# Designing a minibinder against a bacterial glutaredoxin

A tyrosine stands out from this site on a bacterial glutaredoxin, beside a proline and between two cysteines. Our binder has 90 residues.

Target sequence: MTLQESDILVYTTKVCPYCHAAKGLLNQKGVKFKEIDVSDPVERLALIEKAKGRKTVPQIFIKSQHIGGYDDLKALDDRGELDPLLL

Starting binder: SRRRAAIEELREAARRIEDPDARFYVEGLANYVDVLVEEIKGLIDSDDALRRYVLELRDTHSDIVARWMNPRDVDFMVRLLRRVARVYLQ

Predicted structure:
């Protein structure tokens, strides 16, 4: 079973160093992901609802599970818990 | 080039930052210099406008940024971004 691009969503903005870091980590894992730019107010509101009121970027979703931001993604990876989610 | 000089302003500023999260963020802005300057070029002559831009970055770009960016850091960022934009646009 191959992980599809739409299985991983990264919400970003135009100027976002931590978005760059999150995408870099996912690229290092060799997975594809969909980037959603929340500069659009409609997408920003959708993010806030989907991310349980969090409005910061990045926000990462893997197979519909809300991972959180860069800190949360990094922590999962540091604990060895990220790779199993990407299978 | 002016673009390269603006990038170096960000990198030099980052090298002097002790807090590793703040240093990482400022160094990371160097990857966005073209877009960054485009967003702030109309704001650089108003302290209030540029400060609002910095506060928006703080509040929308990761909980990490909000953790380290106290009022003194906001002032630092305003001065840094103004200098970066002026170097880029000269």
């Amino acid at each position: 079973m191959t992980l599809q691009e739409s299985d991983i969503l990264v919400y970003t903005t135009k100027v976002c160093p931590y978005c760059h870091a999150a995408k870099g980590l996912l690229n290092q894992k060799g997975v594809k992901f969909k980037e959603i730019d929340v500069s659009d107010p409609v997408e920003r509101l959708a993010l806030i609802e989907k991310a349980k009121g969090r409005k910061t970027v990045p926000q990462i979703f893997i197979k519909s599970q809300h991972i959180g931001g860069y800190d949360d993604l990094k922590a999962l990876d540091d604990r060895g818990e990220l790779d199993p989610l990407l299978l | 080039s002016r673009r390269r000089a603006a990038i170096e302003e960000l990198r030099e500023a980052a090298r002097r930052i002790e807090d590793p999260d703040a240093r990482f963020y400022v160094e990371g802005l160097a990857n966005y210099v073209d877009v960054l300057v485009e967003e702030i070029k109309g704001l650089i002559d108003s302290d209030d406008a540029l400060r609002r831009y910095v506060l928006e970055l703080r509040d929308t770009h990761s909980d990490i940024v909000a953790r380290w960016m106290n009022p003194r850091d906001v002032d630092f960022m305003v001065r840094l971004l103004r200098r970066v934009a002026r170097v880029y646009l000269q």

Structures and binding effects here are model predictions, and experiments might disagree. Each variant is built on the template, the best design so far, and every substitution is in the binder.

## V35K, E39D, Y53S and H61R

Problem: Up, down or flat: where does this variant take predicted binding?

Solution: Far down, with no reliable pose. The template's loop residue His61 hydrogen-bonds to target Thr13 and the Val15 backbone, while Val35 packs against that valine. Long, charged replacements may fit poorly here.

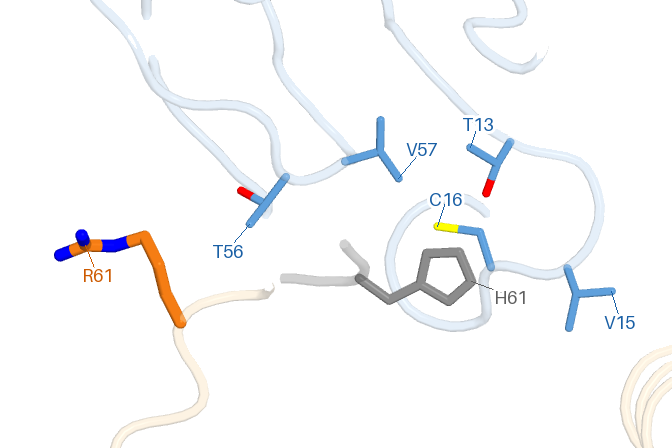
H61R (old side chain gray, new orange) is overlaid on the template's pose by target Thr13, Val15 and Cys16 (blue). The close-ups each come from a single predicted structure, whose polar contacts are dashed; the description keeps to bonds found in a majority of the models.

## Y25L, E39R, D59N and S62Q

Problem: Is this variant predicted to stick better?

Solution: No, worse, and its placement is uncertain. Binder Tyr25 and Ser62 both lie against target Tyr18 in the template, so that ring's surroundings may be disturbed.

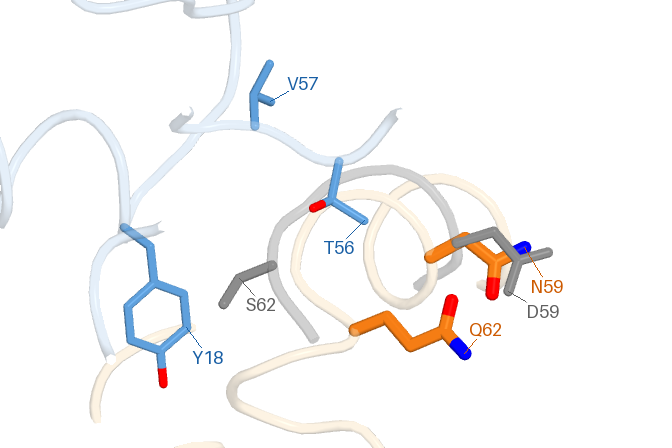
S62Q and D59N are overlaid on the template's pose near target Tyr18, Thr56 and Val57.

## Y32V and H61Q

Problem: Is this variant a predicted improvement on the template?

Solution: No, a large step backward, with no dependable pose. Tyr32, on binder helix 2, covers target Lys14 through Pro17 plus His20, and hydrogen-bonds to the Cys16 backbone. Valine cannot span that much, though either substitution could be responsible.

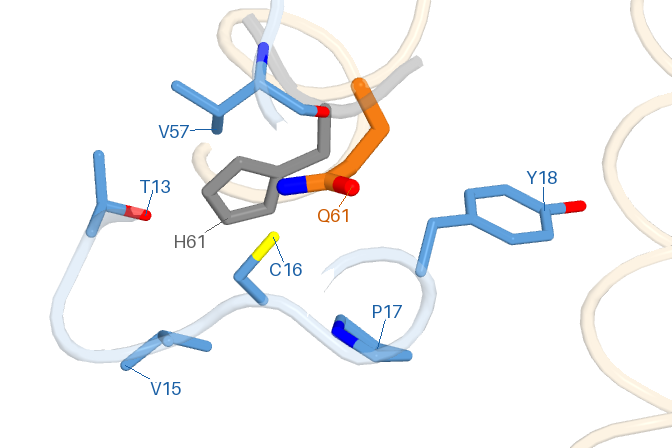
H61Q is shown near target Thr13, Val15 and Cys16.

## N31Y and H61Q

Problem: What happens to predicted binding in this variant?

Solution: It goes up. Asn31 only grazes target His20, whereas tyrosine packs against it, plausibly adding useful surface. Gln61 keeps the hydrogen bond to the target's Val15 backbone but drops the one to Thr13, and binder Asp63 loses its salt bridge to target Arg54. Both substitutions enter the template.

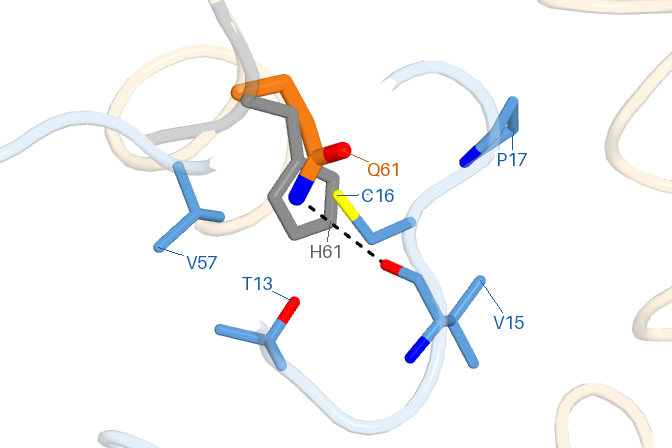
H61Q appears beside target Val15, Cys16 and Pro17.

## D21V, F24A, Y25I and Y31Q

Problem: Does modelled binding go up, down or stay flat?

Solution: Far down. Binder positions 21 and 24 now scarcely reach target Tyr18, and position 25 leaves Pro17. Removing aromatic rings probably uncovers this patch.

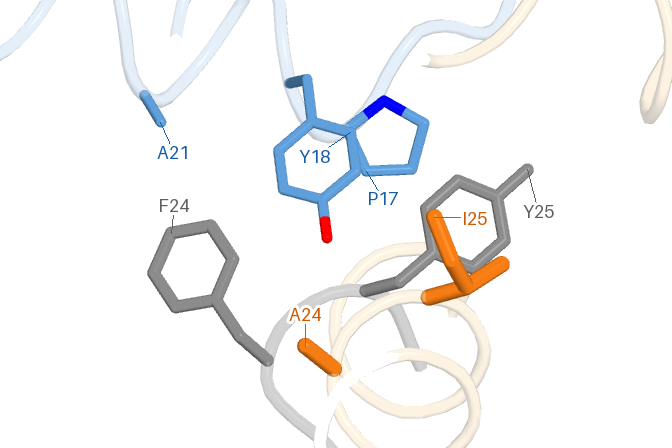
Y25I and F24A are shown with target Pro17, Tyr18 and Ala21.

## F24L and E39A

Problem: Should we expect a tighter grip?

Solution: No, a much weaker one is predicted, without a trustworthy pose. Binder Glu39 contributes little contact, so suspicion falls on losing Phe24's flat ring against target Tyr18 and Ala21.

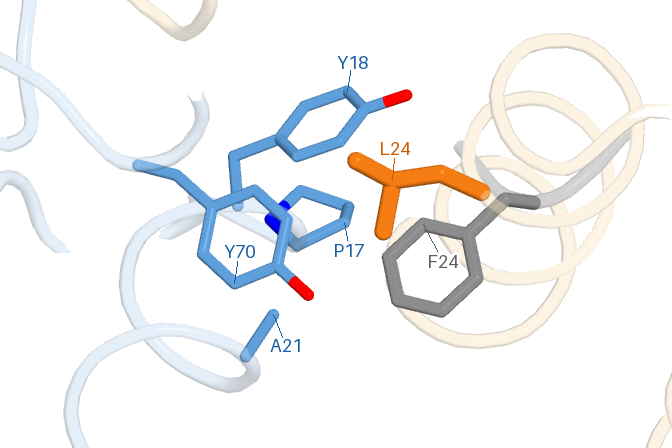
F24L is overlaid on the template's pose near target Tyr18 and Ala21.

## Y25F, L29I, L57W and T60F

Problem: Does this variant beat the template in the predictions?

Solution: No, it falls behind. Binder Phe25 and Trp57 preserve their contacts, and Phe60 adds target Arg44 and Lys55. However, Ile29 nearly loses target Pro17, perhaps because isoleucine branches closer to the backbone than leucine.

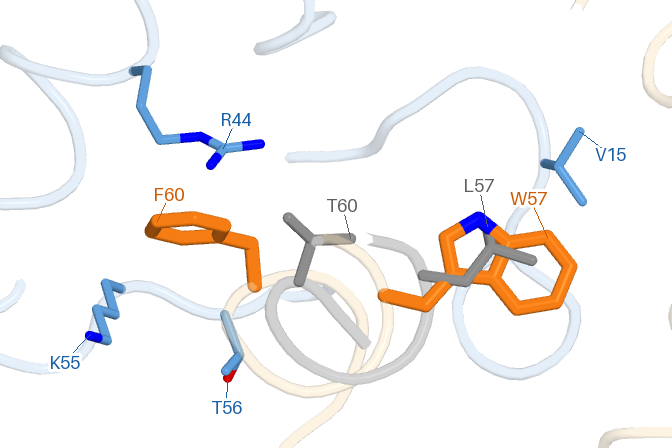
T60F and L57W are shown with target Val15, Arg44 and Lys55.

## D21E, Y32F, Y53D and L57F

Problem: What becomes of computed binding?

Solution: It drops steeply, and no clear pose emerges. Binder Phe32 lacks tyrosine's hydrogen-bonding hydroxyl, and Asp53 puts a charge near the target's nonpolar Val15. The cause remains unresolved.

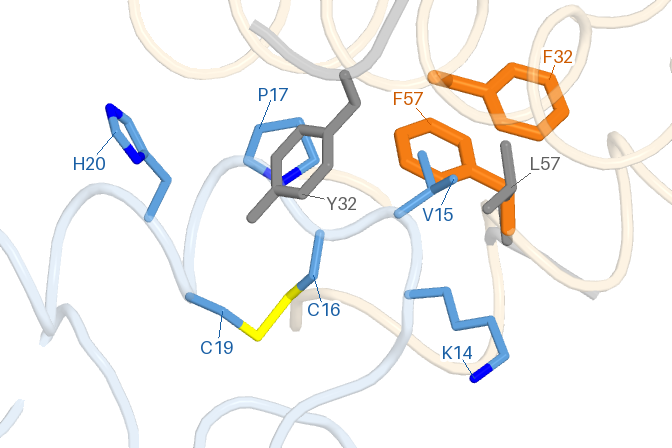
Y32F and L57F are overlaid on the template's pose near target Val15, Cys16 and Pro17.

## Y25M and Y31T

Problem: Up, down or flat for predicted binding?

Solution: Down. Binder Met25 still meets target Pro17 and Tyr18, and Thr31 still meets His20, but binder Ile64 slips off Tyr18. The replacements may cover these surfaces less fully than rings do.

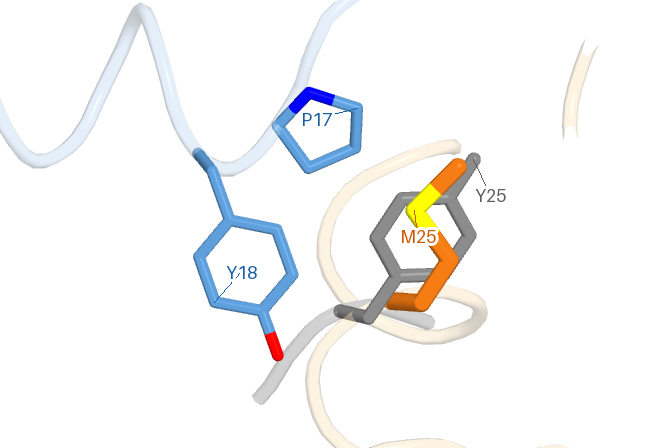
Y25M is shown against target Pro17 and Tyr18.

## Y25K and I64L

Problem: Is this pair expected to hold the target better?

Solution: No, far worse, with placement unresolved. In the template, both positions contact target Tyr18. Lysine brings a charge to a largely nonpolar patch, while leucine reshapes the contact from helix 4.

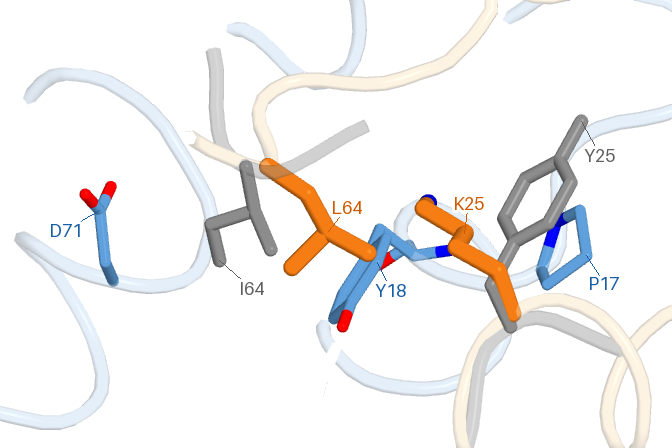
Y25K and I64L are overlaid on the template's pose near target Pro17, Tyr18 and Asp71.

## F24Y and Y25L

Problem: Is this variant a modelled improvement?

Solution: No, a step backward. Binder Tyr24 keeps phenylalanine's contacts, but Leu25 touches target Pro17 without reaching Tyr18. That loss is a plausible, unproven cause.

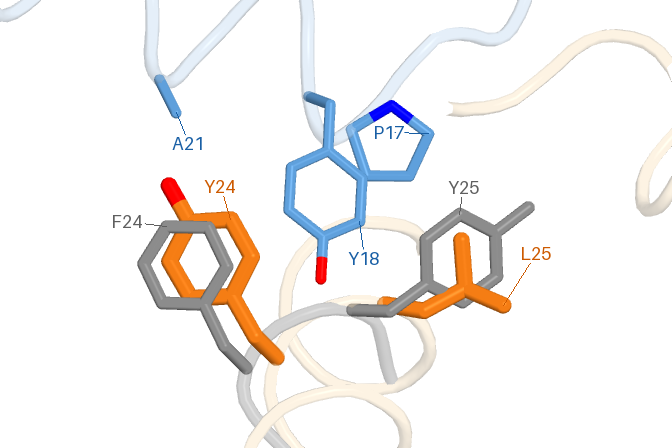
F24Y and Y25L are shown with target Pro17, Tyr18 and Ala21.

## Y25H and D59T

Problem: How does predicted binding respond?

Solution: It goes down. Binder His25 also keeps target Pro17 and loses Tyr18, suggesting that a small polar ring is insufficient. Binder Thr59, like the aspartate before it, only brushes the target.

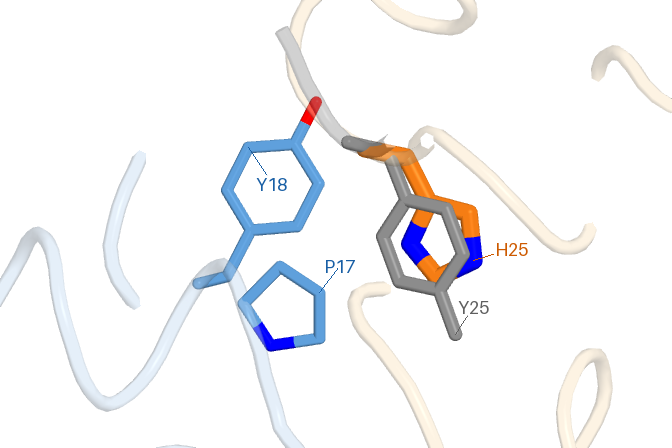
Y25H appears beside target Pro17 and Tyr18.

## Y32V and V35D

Problem: Is computed binding up, down or flat?

Solution: Up. Binder Val32 trades tyrosine's broad contacts for target Val15 alone. Asp35 leaves Val15 but stays against target Lys14, where its negative charge may help, and binder Glu39 now packs on Val15.

Y32V fared badly earlier, without Tyr31 or Asp35, so its effect appears to depend on its neighbors. Both substitutions join the template.

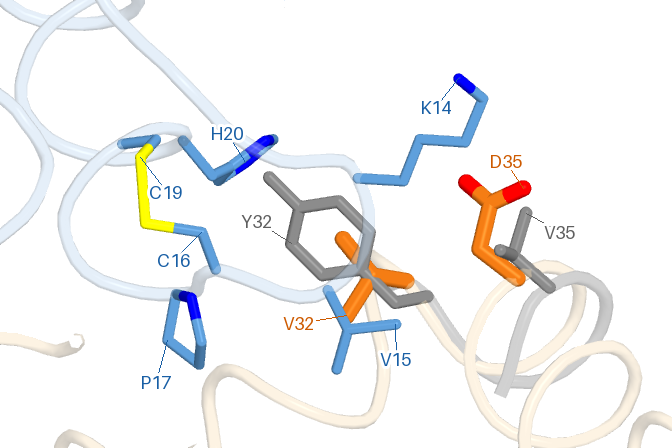
Y32V and V35D are shown near target Lys14, Val15 and Cys16.

## Y25M, L29V, Y31T and L57D

Problem: Do the predictions have this variant sticking better?

Solution: No, much worse, and it has no settled pose. Three substitutions trim side chains that cover target Pro17, Tyr18 and His20, probably weakening helix 2's fit. The fourth places a charge near target Val15.

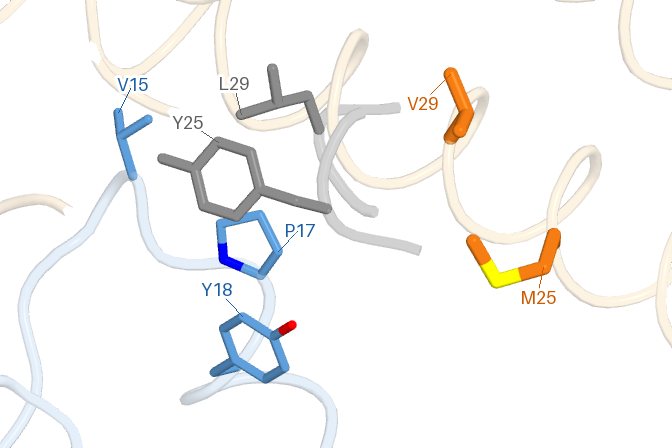
Y25M and L29V are overlaid on the template's pose near target Pro17 and Tyr18.

## F24L, L29R, Y31F and T60V

Problem: Is this a predicted advance on the template?

Solution: No, a large setback. All four positions keep their partners, and binder Leu24 even adds target Tyr70, so the contacts do not explain it. Charged Arg29 against target Pro17 is one suspect.

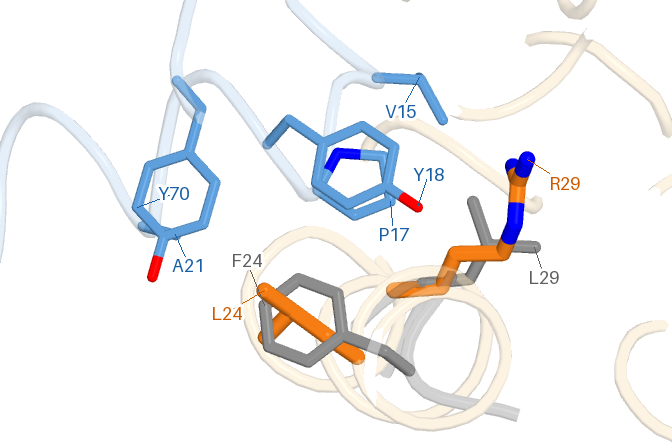
F24L and L29R are shown with target Pro17, Tyr18 and Tyr70.

## D19N, E27S, S62E and I64Q

Problem: What happens to modelled binding here?

Solution: It rises. Binder Glu62 keeps serine's contacts and extends to target Gly69, Tyr70 and Asp71, hydrogen-bonding to the backbone of the last two. Backbone NH groups at a helix's start often welcome a carboxylate, which may offset repulsion from Asp71.

Binder Gln64 gives up Asp71 but adds a hydrogen bond to target Tyr18, while positions 19 and 27 make no lasting contact. All four substitutions are carried forward, their separate effects unknown.

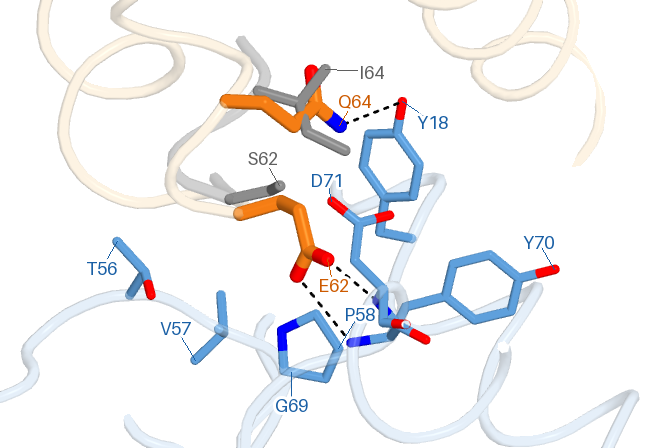
S62E and I64Q are shown with target Tyr18, Gly69, Tyr70 and Asp71.

## G28E, D35A, E62I and D63E

Problem: Up, down or flat: what is the binding prediction?

Solution: Far down. Binder Ile62 loses all of glutamate's hydrogen bonds, and Ala35 hardly reaches target Lys14. The template's Asp63 has a restored salt bridge to target Arg54 and a hydrogen bond to Thr56, but the longer Glu63 makes neither. Glu28's added packing on target Pro17 apparently cannot compensate.

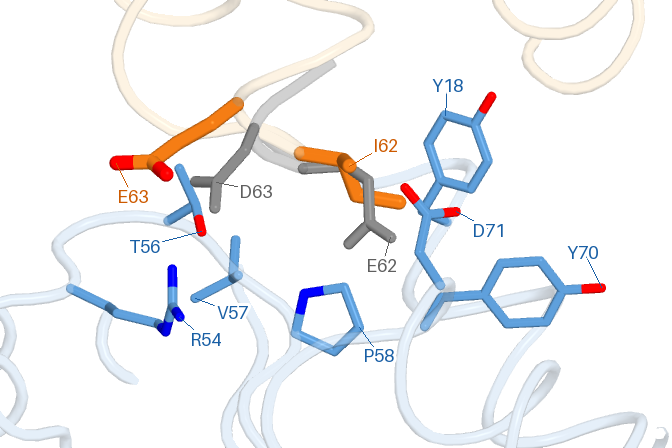
E62I and D63E are shown with target Arg54, Thr56, Tyr70 and Asp71.

## F24I, L36W, Q61Y and Q64F

Problem: Is this variant expected to bind more tightly?

Solution: No, much more weakly in the model. Binder Tyr61 and Phe64 touch more residues, but Ile24 loses target Ala21, and Phe64 lacks glutamine's hydrogen bond to Tyr18. Binder Glu62 loses its backbone bonds with target Val57 and Asp71, suggesting that added bulk displaces the loop.

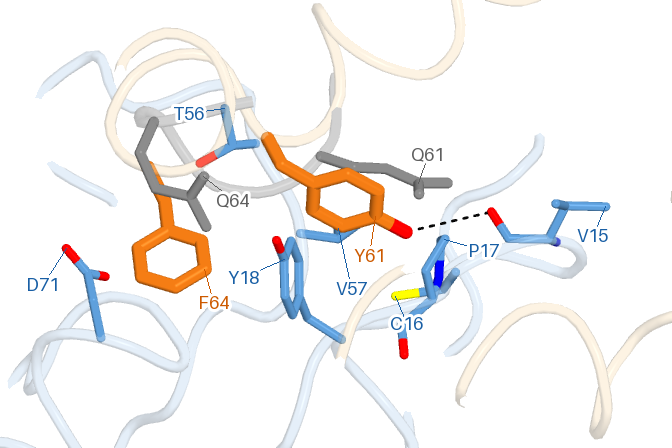
Q61Y and Q64F are shown near target Cys16, Tyr18 and Val57.

## The final template

The best design combines D19N, E27S, N31Y, Y32V, V35D, H61Q, S62E and I64Q. It is predicted to bind far better than the start, with a confidently modelled interface.

Final binder: SRRRAAIEELREAARRIENPDARFYVSGLAYVVDDLVEEIKGLIDSDDALRRYVLELRDTQEDQVARWMNPRDVDFMVRLLRRVARVYLQ

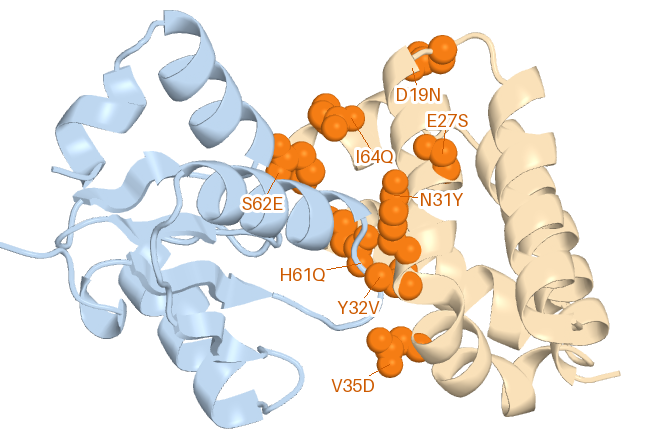
The whole complex shows the target in pale blue, the binder in pale orange and the changed side chains as orange spheres.

## What this target wants

Since substitutions always come in groups, single-position preferences are inferences. On binder helix 2, the predictions favor Phe24, Tyr25 and Leu29 over the target's Pro17 and Tyr18 patch, and Tyr31 against His20. Nonpolar Val32 and Leu36 meet target Val15, with acidic Asp35 beside Lys14.

Across binder positions 60 to 64, the predictions favor well-placed polar groups. Thr60 and Glu62 pair backbones with target Val57, and Gln61 bonds to the Val15 backbone. Glu62 also reaches the Tyr70 and Asp71 backbone, Asp63 pairs with Arg54, and Gln64 bonds to Tyr18.

The predictions argue against shrinking the binder's rings at 24 and 25, placing positive charges over target Pro17, or swapping those polar groups for bulky, greasy side chains.